# Substitutions in a minibinder against a DUF6036 domain-containing protein

The target was a bacterial DUF6036 domain-containing protein.

Target sequence: MSNDYREFLKLLSCHKVKYVIVGAHAVVAYSRPRATGDLDVLIEISKENAGKIVTVLKEFGFGSLDLKTDDFCKPGFVIQLGYEPNRIDILTSITGVKWAEIWKNKTRGIFGSSNIPVYFIGEKQLIKNKIATGRDQDLIDVKRLKSVKKKNKPL

Starting binder sequence: NRPYFVIIVNITDAEIRRLGKEADFLYKRKGKHATLYFARQSDADKGKHFARGKRKVIIRPKQ

Structure prediction before any mutation:
Amino acid sequence: MSNDYREFLKLLSCHKVKYVIVGAHAVVAYSRPRATGDLDVLIEISKENAGKIVTVLKEFGFGSLDLKTDDFCKPGFVIQLGYEPNRIDILTSITGVKWAEIWKNKTRGIFGSSNIPVYFIGEKQLIKNKIATGRDQDLIDVKRLKSVKKKNKPL
Amino acid sequence: NRPYFVIIVNITDAEIRRLGKEADFLYKRKGKHATLYFARQSDADKGKHFARGKRKVIIRPKQ
């Protein structure tokens, strides 16, 4: 696993950012491992949370860039960090499920093989998101989530 | 109107001029970094390629 992912997730927790892990890393948390790439993190849209995110990014090595709280307050956007191969995507919304339901049903877990406690999107909400998105890989992920024994447990 | 793609990156004036020969964009400079604004995906892709290996932030619509 990338040290950048571990550092970023620790900073999110340290600054008490309201976030959940979504996408491929969330699928792996509930199912058998598969090749994964970018780390996808969904955040709450609020001025308070946006301020915490800007602080995290300054500490994460992006302090020389002109990042503003407004960049994190609009739904429907992706903020992509870094360069290949380590890419972190911050999402302000996902398809098919609203933040309130996601936050209410979040699951605590461990990121990959690390000892880092993190929040994941709940399994039912992940399935809702994948079905609503409906790409071939998303539907494959739905089948994986429904058919395999879970390995990770909430803390 | 806000462009669809934004790249925030440490970039020199010479590099901006070279990119300007290949792509249409607006930009604002602040110190060693610039914010590049692209209206079209094809120009943003050129900007992303030009900025390979640089520490950057890309802001784009989700689909």
């Amino acid at each position: 696993m990338s040290n950048d992912y571990r550092e970023f997730l620790k900073l999110l927790s340290c600054h008490k950012v309201k976030y959940v892990i979504v996408g491929a890393h969330a699928v792996v948390a509930y199912s058998r491992p598969r090749a994964t790439g970018d780390l996808d993190v969904l955040i709450e849209i609020s001025k308070e949370n946006a301020g915490k995110i800007v602080t995290v990014l300054k500490e994460f090595g992006f302090g020389s860039l002109d990042l503003k709280t407004d960049d994190f307050c609009k739904p429907g956007f992706v903020i992509q960090l870094g360069y290949e191969p380590n890419r972190i995507d911050i999402l302000t919304s996902i398809t098919g499920v609203k933040w309130a339901e996601i936050w209410k049903n979040k699951t605590r877990g461990i990121f990959g093989s690390s000892n880092i406690p993190v929040y994941f999107i709940g399994e039912k909400q992940l399935i809702k998101n994948k079905i609503a998105t409906g790409r071939d890989q998303d539907l494959i992920d739905v089948k994986r989530l429904k058919s395999v024994k879970k390995k990770n447990k909430p803390l | 109107n806000r462009p669809y793609f934004v790249i925030i990156v440490n970039i020199t004036d010479a590099e901006i001029r070279r990119l300007g020969k290949e792509a249409d964009f607006l930009y604002k400079r602040k110190g060693k970094h610039a914010t590049l604004y692209f209206a079209r995906q094809s120009d943003a892709d050129k900007g992303k390629h030009f900025a390979r290996g640089k520490r950057k932030v890309i802001i784009r619509p989700k689909q």

All structures and binding outcomes here were computed, not measured.

## Mutant 1: H to S at position 33, G to D at 53, I to Y at 58

Binder H33 hydrogen-bonded to the backbone of target S64 and D66. Binder G53 grazed target Y83, and binder I58 paired backbones with target Q80. The mutant came out behind in the prediction and was dropped. It had no reliable docked model, so no single substitution could be blamed.

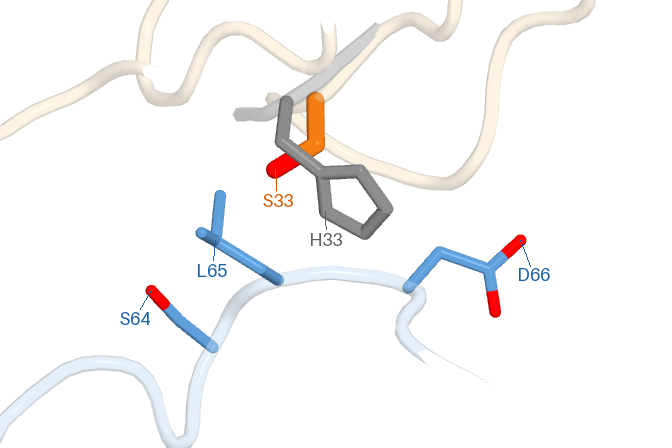
H to S at position 33 beside target S64, L65 and D66, with the old side chain gray, the new one orange and target residues blue. Throughout, dashed lines are the polar contacts of just the one model drawn; the description keeps to bonds found in a majority of the models.

## Mutant 2: N to D at position 10, R to P at 60

Binder N10, in a loop, hydrogen-bonded to target S64. In the binder's fourth strand, R60 paired backbones with target V78 and hydrogen-bonded to Q80. The calculation strongly disfavored this mutant and could not place it reliably. Proline lacks an amide hydrogen and probably disrupted the strand pairing, although the aspartate may have contributed.

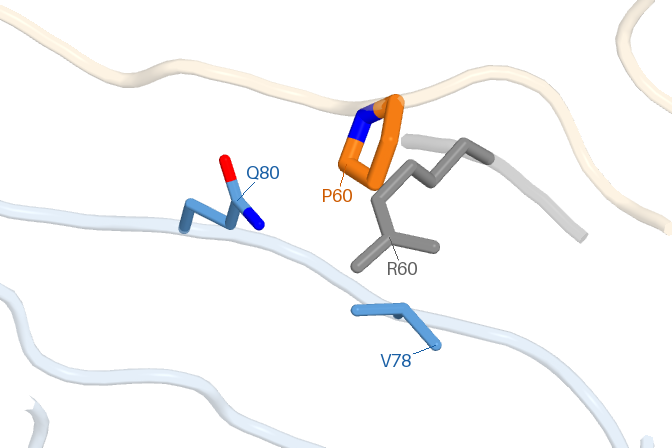
R to P at position 60, with target V78 and Q80.

## Mutant 3: F to K at position 5, K to Q at 56, I to Y at 58

F5, in the binder's first strand, had no consistent partner, while its K56 and I58 paired backbones with target G82 and Q80, respectively. The mutant was favored by the calculation and became the parent sequence.

The new K5 formed a salt bridge with target D71, both backbone pairings survived, and the tyrosine lay against target Q80. Binder I7 and V9 replaced I8 against target L65, while binder H33 lost its hydrogen bonds to the target backbone. The charge pair and extra packing plausibly helped, but their effects were not separated.

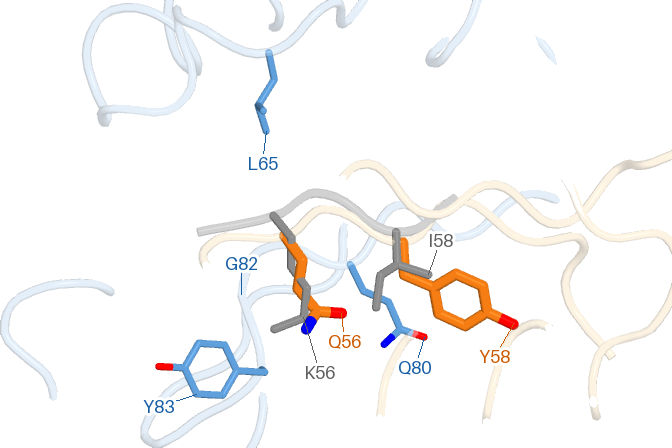
K to Q at position 56 and I to Y at 58, with target L65, Q80, G82 and Y83.

## Mutant 4: G to D at position 53, R to L at 55, R to P at 60

Binder G53 had no lasting contact. Binder R55 rested on target F62 and hydrogen-bonded to the G61 backbone, and binder R60 held target V78 and Q80. This combination came out far behind the parent sequence, with no dependable predicted complex. Proline in the pairing strand was again a likely cause, though not an isolated one.

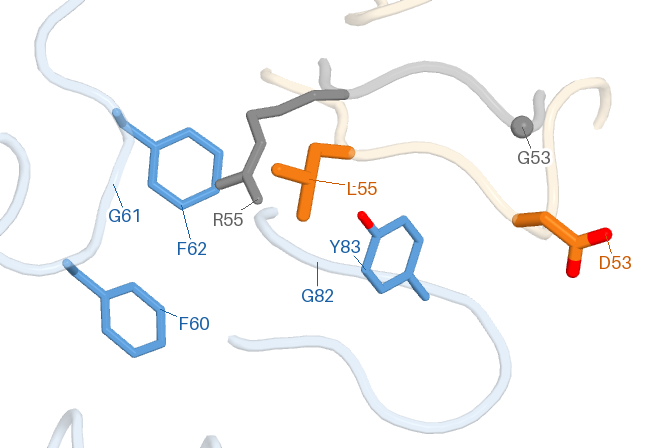
R to L at position 55 and G to D at 53, near target G61, F62 and Y83.

## Mutant 5: P to I at position 3, K to Q at 5, R to V at 60

Binder P3 brushed target F77, binder K5 paired with target D71, and binder R60 engaged target V78 and Q80. The calculation disfavored the mutant. Neither the isoleucine nor the glutamine held a contact. Valine kept the backbone pairing and touched target V78 and Q80, but lost the hydrogen bond to Q80. Losing that bond and the salt bridge may have outweighed new contacts between the binder's second helix and target Y83.

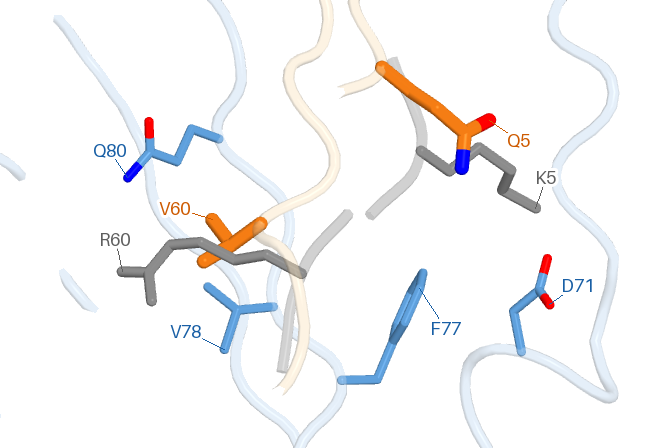
R to V at position 60 and K to Q at 5, with target D71, V78 and Q80.

## Mutant 6: I to S at position 59

I59, in the binder's fourth strand, lay against target D71 and I79. Serine came out behind in the prediction. It only skimmed target F77, V78 and I79, and binder R60 lost its hydrogen bond to target Q80. A small polar side chain probably left this largely hydrophobic patch poorly covered.

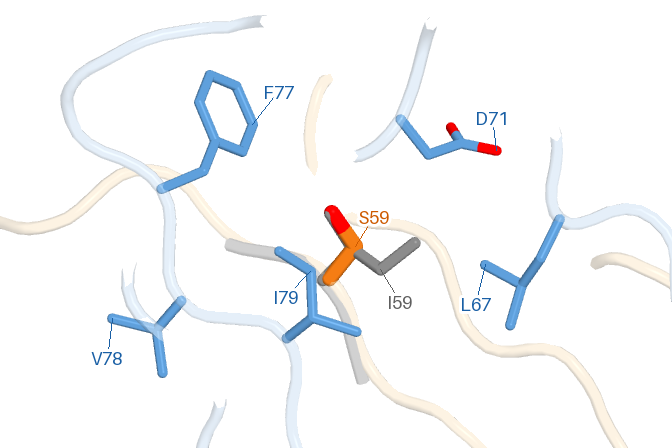
I to S at position 59, among target D71, F77, V78 and I79.

## Mutant 7: P to V at position 61

Binder P61 sat against target F77 at the end of the fourth strand. Valine was disfavored by the calculation. It still touched that ring, although the hydrogen bond from binder R60 to target Q80 disappeared. Proline's rigidity may have held the strand end in a suitable shape.

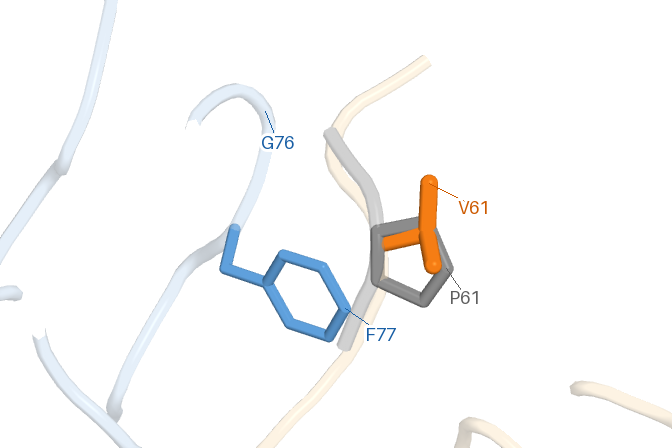
P to V at position 61, beside target G76 and F77.

## Mutant 8: G to M at position 53, K to W at 62

In the binder's loops, G53 had no regular partner, while K62 paired backbones with target G76, touched V78 and hydrogen-bonded to T95. The prediction put this mutant behind. Methionine found no partner either. Tryptophan kept the pairing and spread onto target F77 and I94, but the hydrogen bonds to target T95 and, from binder R60, to target Q80 were lost. Broader packing apparently did not compensate.

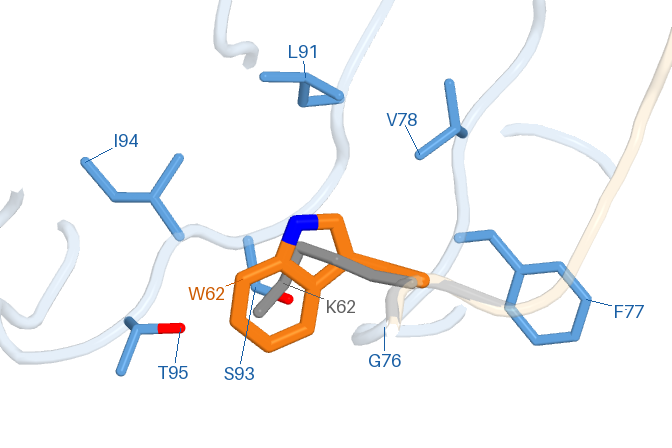
K to W at position 62, with target G76, F77, V78, I94 and T95.

## Mutant 9: H to S at position 33

In the parent sequence, H33 of the third strand touched only target L65. Serine came out far ahead in the prediction and was carried forward. It nestled against target L65 and D66 and hydrogen-bonded to the D66 backbone. Binder K30 and R55 also gained contacts with target D66 and L65, respectively.

The smaller side chain probably let this target loop settle closer. Mutant 1 had carried the same substitution, which cast suspicion on its aspartate at position 53, although the parent sequences also differed.

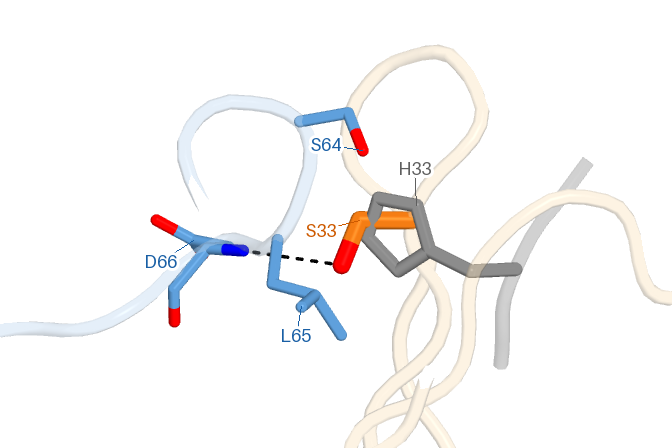
H to S at position 33, against target S64, L65 and D66.

## Mutant 10: V to W at position 57, K to R at 62

V57, in the binder's fourth strand, fitted among target F62, L67 and L81. Binder K62 contacted target G76 and V78. The mutant was heavily disfavored, and the calculation gave no trustworthy complex. Tryptophan was probably too bulky for the hydrophobic pocket, though the milder change to arginine was not tested alone.

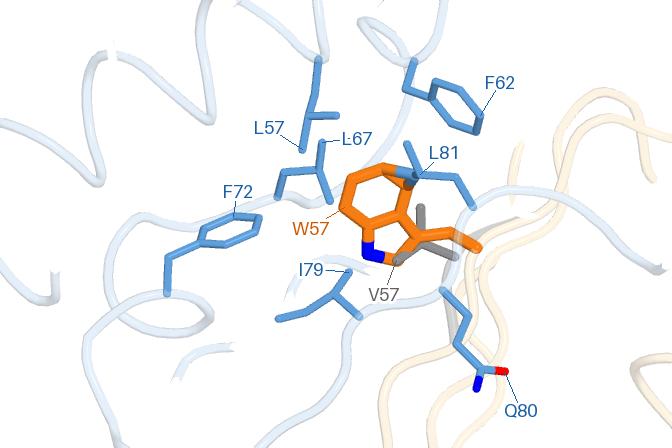
V to W at position 57, among target F62, L67 and L81.

## Mutant 11: R to E at position 18, S to T at 33

R18, in the binder's first helix, made no persistent contact, whereas binder S33 touched target L65 and hydrogen-bonded to the D66 backbone. This pair fell behind in the prediction. Glutamate remained unengaged, and threonine kept target L65 but bonded to the S64 backbone instead. Its extra methyl group may have spoiled the close fit, although the charge reversal could also have mattered.

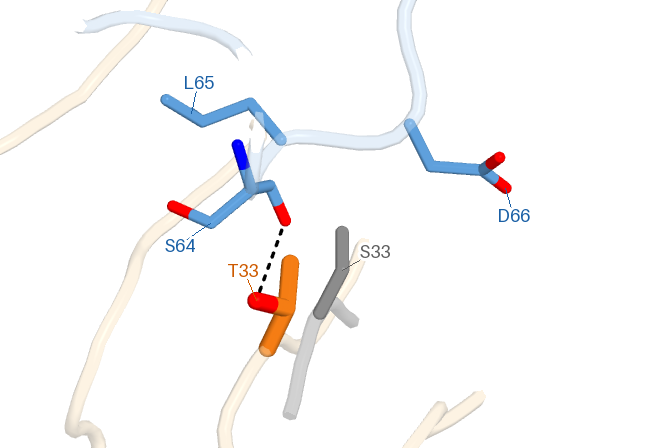
S to T at position 33, with target S64, L65 and D66.

## Mutant 12: K to N at position 5, V to Y at 57

Binder K5 formed the salt bridge to target D71, and binder V57 occupied the pocket of target F62, L67 and L81. The calculation strongly disfavored the mutant. Asparagine lost the bridge, though binder R2 formed one instead. Tyrosine hydrogen-bonded to target D71 but did not reach F62, and binder I7 and P61 came away from target L65 and F77. The large ring seemed to gain contacts at its neighbors' expense.

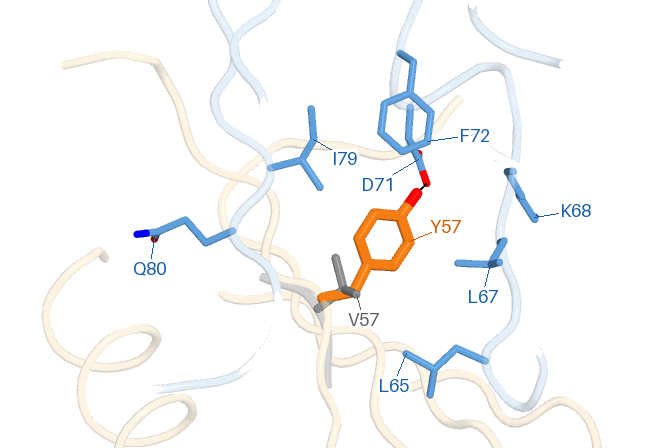
V to Y at position 57, with target L65, L67, D71 and I79.

## Mutant 13: K to G at position 48, V to F at 57

K48, in the binder's second helix, grazed target Q80, while binder V57 met target F62, L67 and L81. The mutant came out far behind in the prediction and lacked a reliable placement. Glycine may have loosened the helix, but every aromatic tried at position 57 had accompanied a large setback, suggesting crowding.

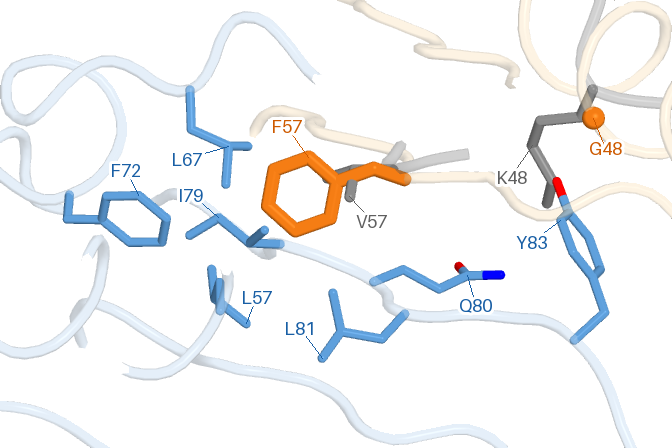
V to F at position 57 and K to G at 48, with target L67, Q80, L81 and Y83.

## Mutant 14: I to H at position 59

Binder I59 rested on target D71 and I79. Histidine was sharply disfavored by the calculation, and no credible complex was available to inspect. Together with the serine result, this suggested that the site tolerated polar side chains poorly.

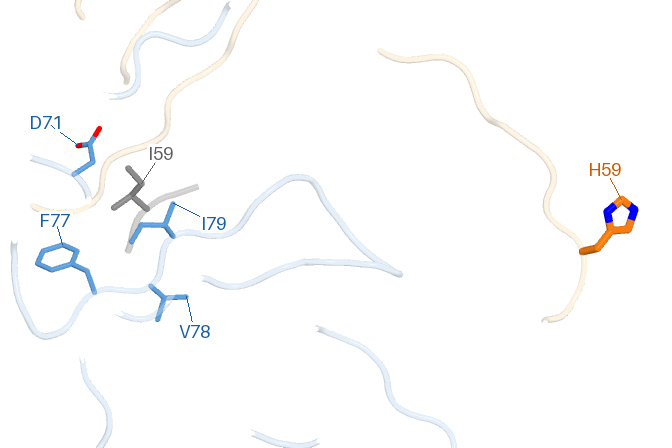
I to H at position 59, laid onto the earlier design's pose beside target D71, F77, V78 and I79.

## Mutant 15: R to N at position 55, Q to V at 56, I to F at 59

Binder R55 contacted target G61, F62 and L65, binder Q56 paired with target G82, and binder I59 touched target D71 and I79. The mutant came out about level in the prediction, so the parent sequence stayed. Asparagine reproduced the arginine's contacts, valine kept the backbone pairing, and phenylalanine additionally reached target L67 and F72. Position 59 appeared to have room for a nonpolar ring.

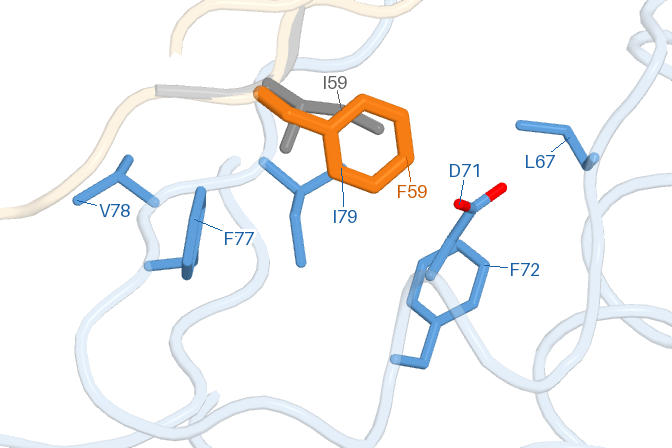
I to F at position 59, among target L67, D71, F72 and I79.

## Mutant 16: P to K at position 61

Binder P61 leaned on the ring of target F77. The prediction placed lysine far behind. It made only glancing contact with target G76 and F77, and binder S33 lost its hold on target L65 and D66. A flexible, charged residue was probably a poor replacement for compact, rigid proline.

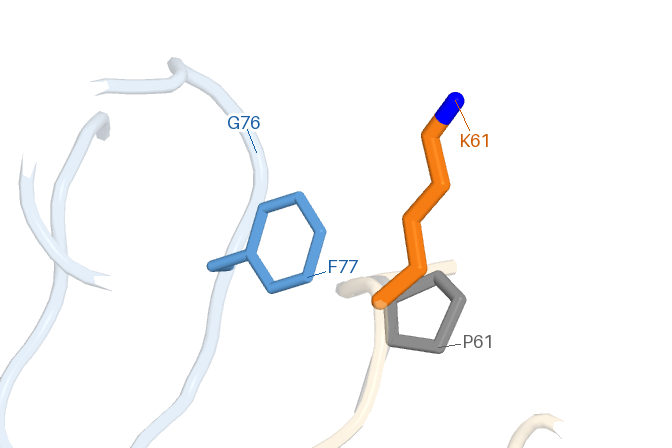
P to K at position 61, near target G76 and F77.

## Mutant 17: I to F at position 59, R to I at 60

Binder I59 touched target D71 and I79, and binder R60 paired with and lay against target V78. The calculation neither favored nor disfavored the mutant, which was not kept. Phenylalanine added target L67, F72 and F77 as partners. Isoleucine preserved the backbone pairing and touched target Q80, perhaps because β-branched residues suit strands.

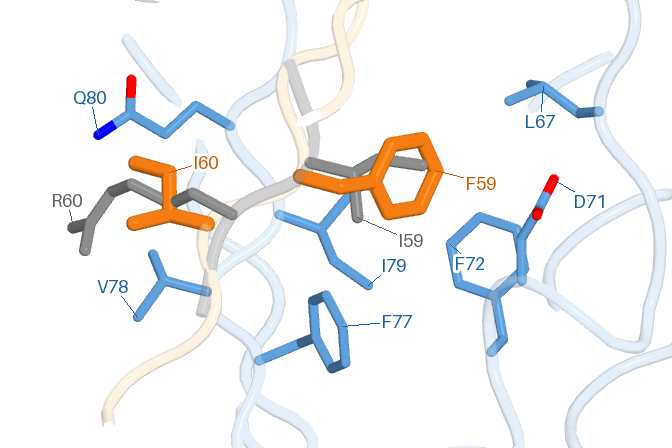
I to F at position 59 and R to I at 60, with target F72, F77, V78, I79 and Q80.

## Mutant 18: R to L at position 60

Binder R60 met target V78 through both backbone pairing and packing. Leucine came out far behind in the prediction, leaving no reliable contacts to explain why. It lacks both arginine's polar tip and the β-branching of valine and isoleucine, which may have mattered, though those two had been tried only alongside other substitutions.

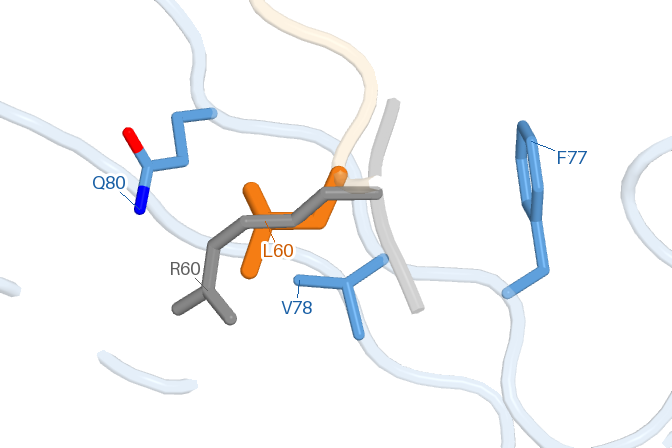
R to L at position 60, beside target F77, V78 and Q80.

## Mutant 19: I to L at position 7, K to S at 48

I7, in the binder's first strand, lay on target L65 and L67, and binder K48 brushed target Q80. The calculation favored this mutant, and both substitutions were kept. Leucine extended the packing to target D66, while serine only skimmed target Q80 and Y83. Binder H49 gained a hydrogen bond to target Y83, and binder S33 traded its earlier contacts for a hydrogen bond to target S64. Either substitution could have driven this resettling.

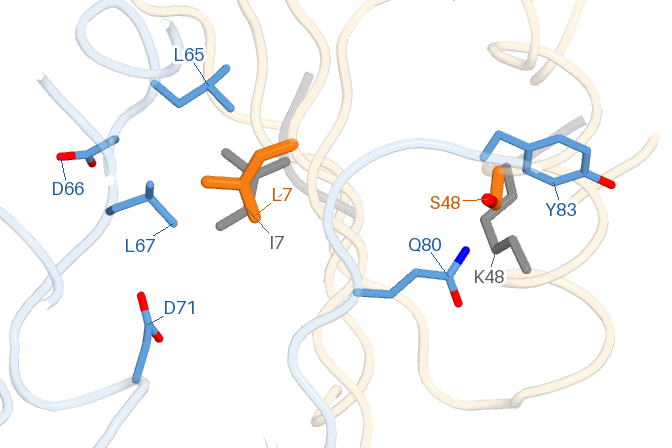
I to L at position 7 and K to S at 48, with target L65, D66, L67, Q80 and Y83.

## The final sequence and what the predictions favored

Mutant 19 was the best design and came out far ahead of the start in the prediction. It combined the substitutions of mutants 3, 9 and 19, giving binder K5, L7, S33, S48, Q56 and Y58.

Final sequence: NRPYKVLIVNITDAEIRRLGKEADFLYKRKGKSATLYFARQSDADKGSHFARGKRQVYIRPKQ

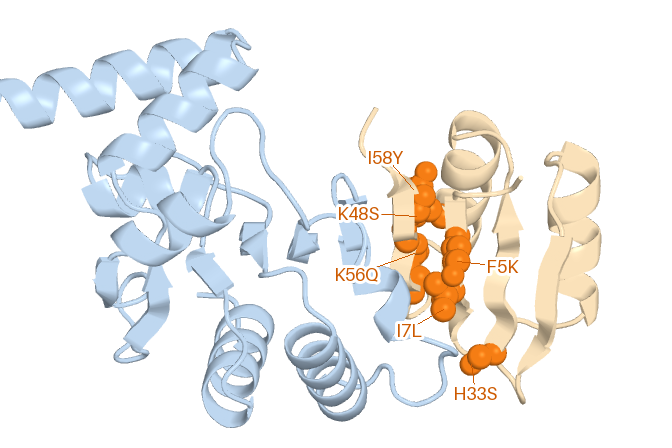
The whole final complex, with the target pale blue, the binder pale orange and side chains that differ from the start as orange spheres.

The predictions favored a binder whose backbone at positions 56, 58, 60 and 62 paired with target G82, Q80, V78 and G76. Between these, they preferred nonpolar side chains: a small valine at 57 for the pocket of target F62, L67 and L81, isoleucine or phenylalanine at 59 over target I79, and proline at 61 against target F77.

Beside the target loop from S64 to L67, a small serine at 33 gave the clearest single predicted gain. Lysine at 5, opposite target D71, and leucine at 7, on target L65 and L67, belonged to favored combinations. Arginine suited position 60, with isoleucine tolerated alongside phenylalanine at 59.

The calculations argued against aromatics at 57, polar residues at 59, proline or leucine at 60, and valine or lysine at 61. Bulkier side chains that simply touched more of the target did not improve predicted binding.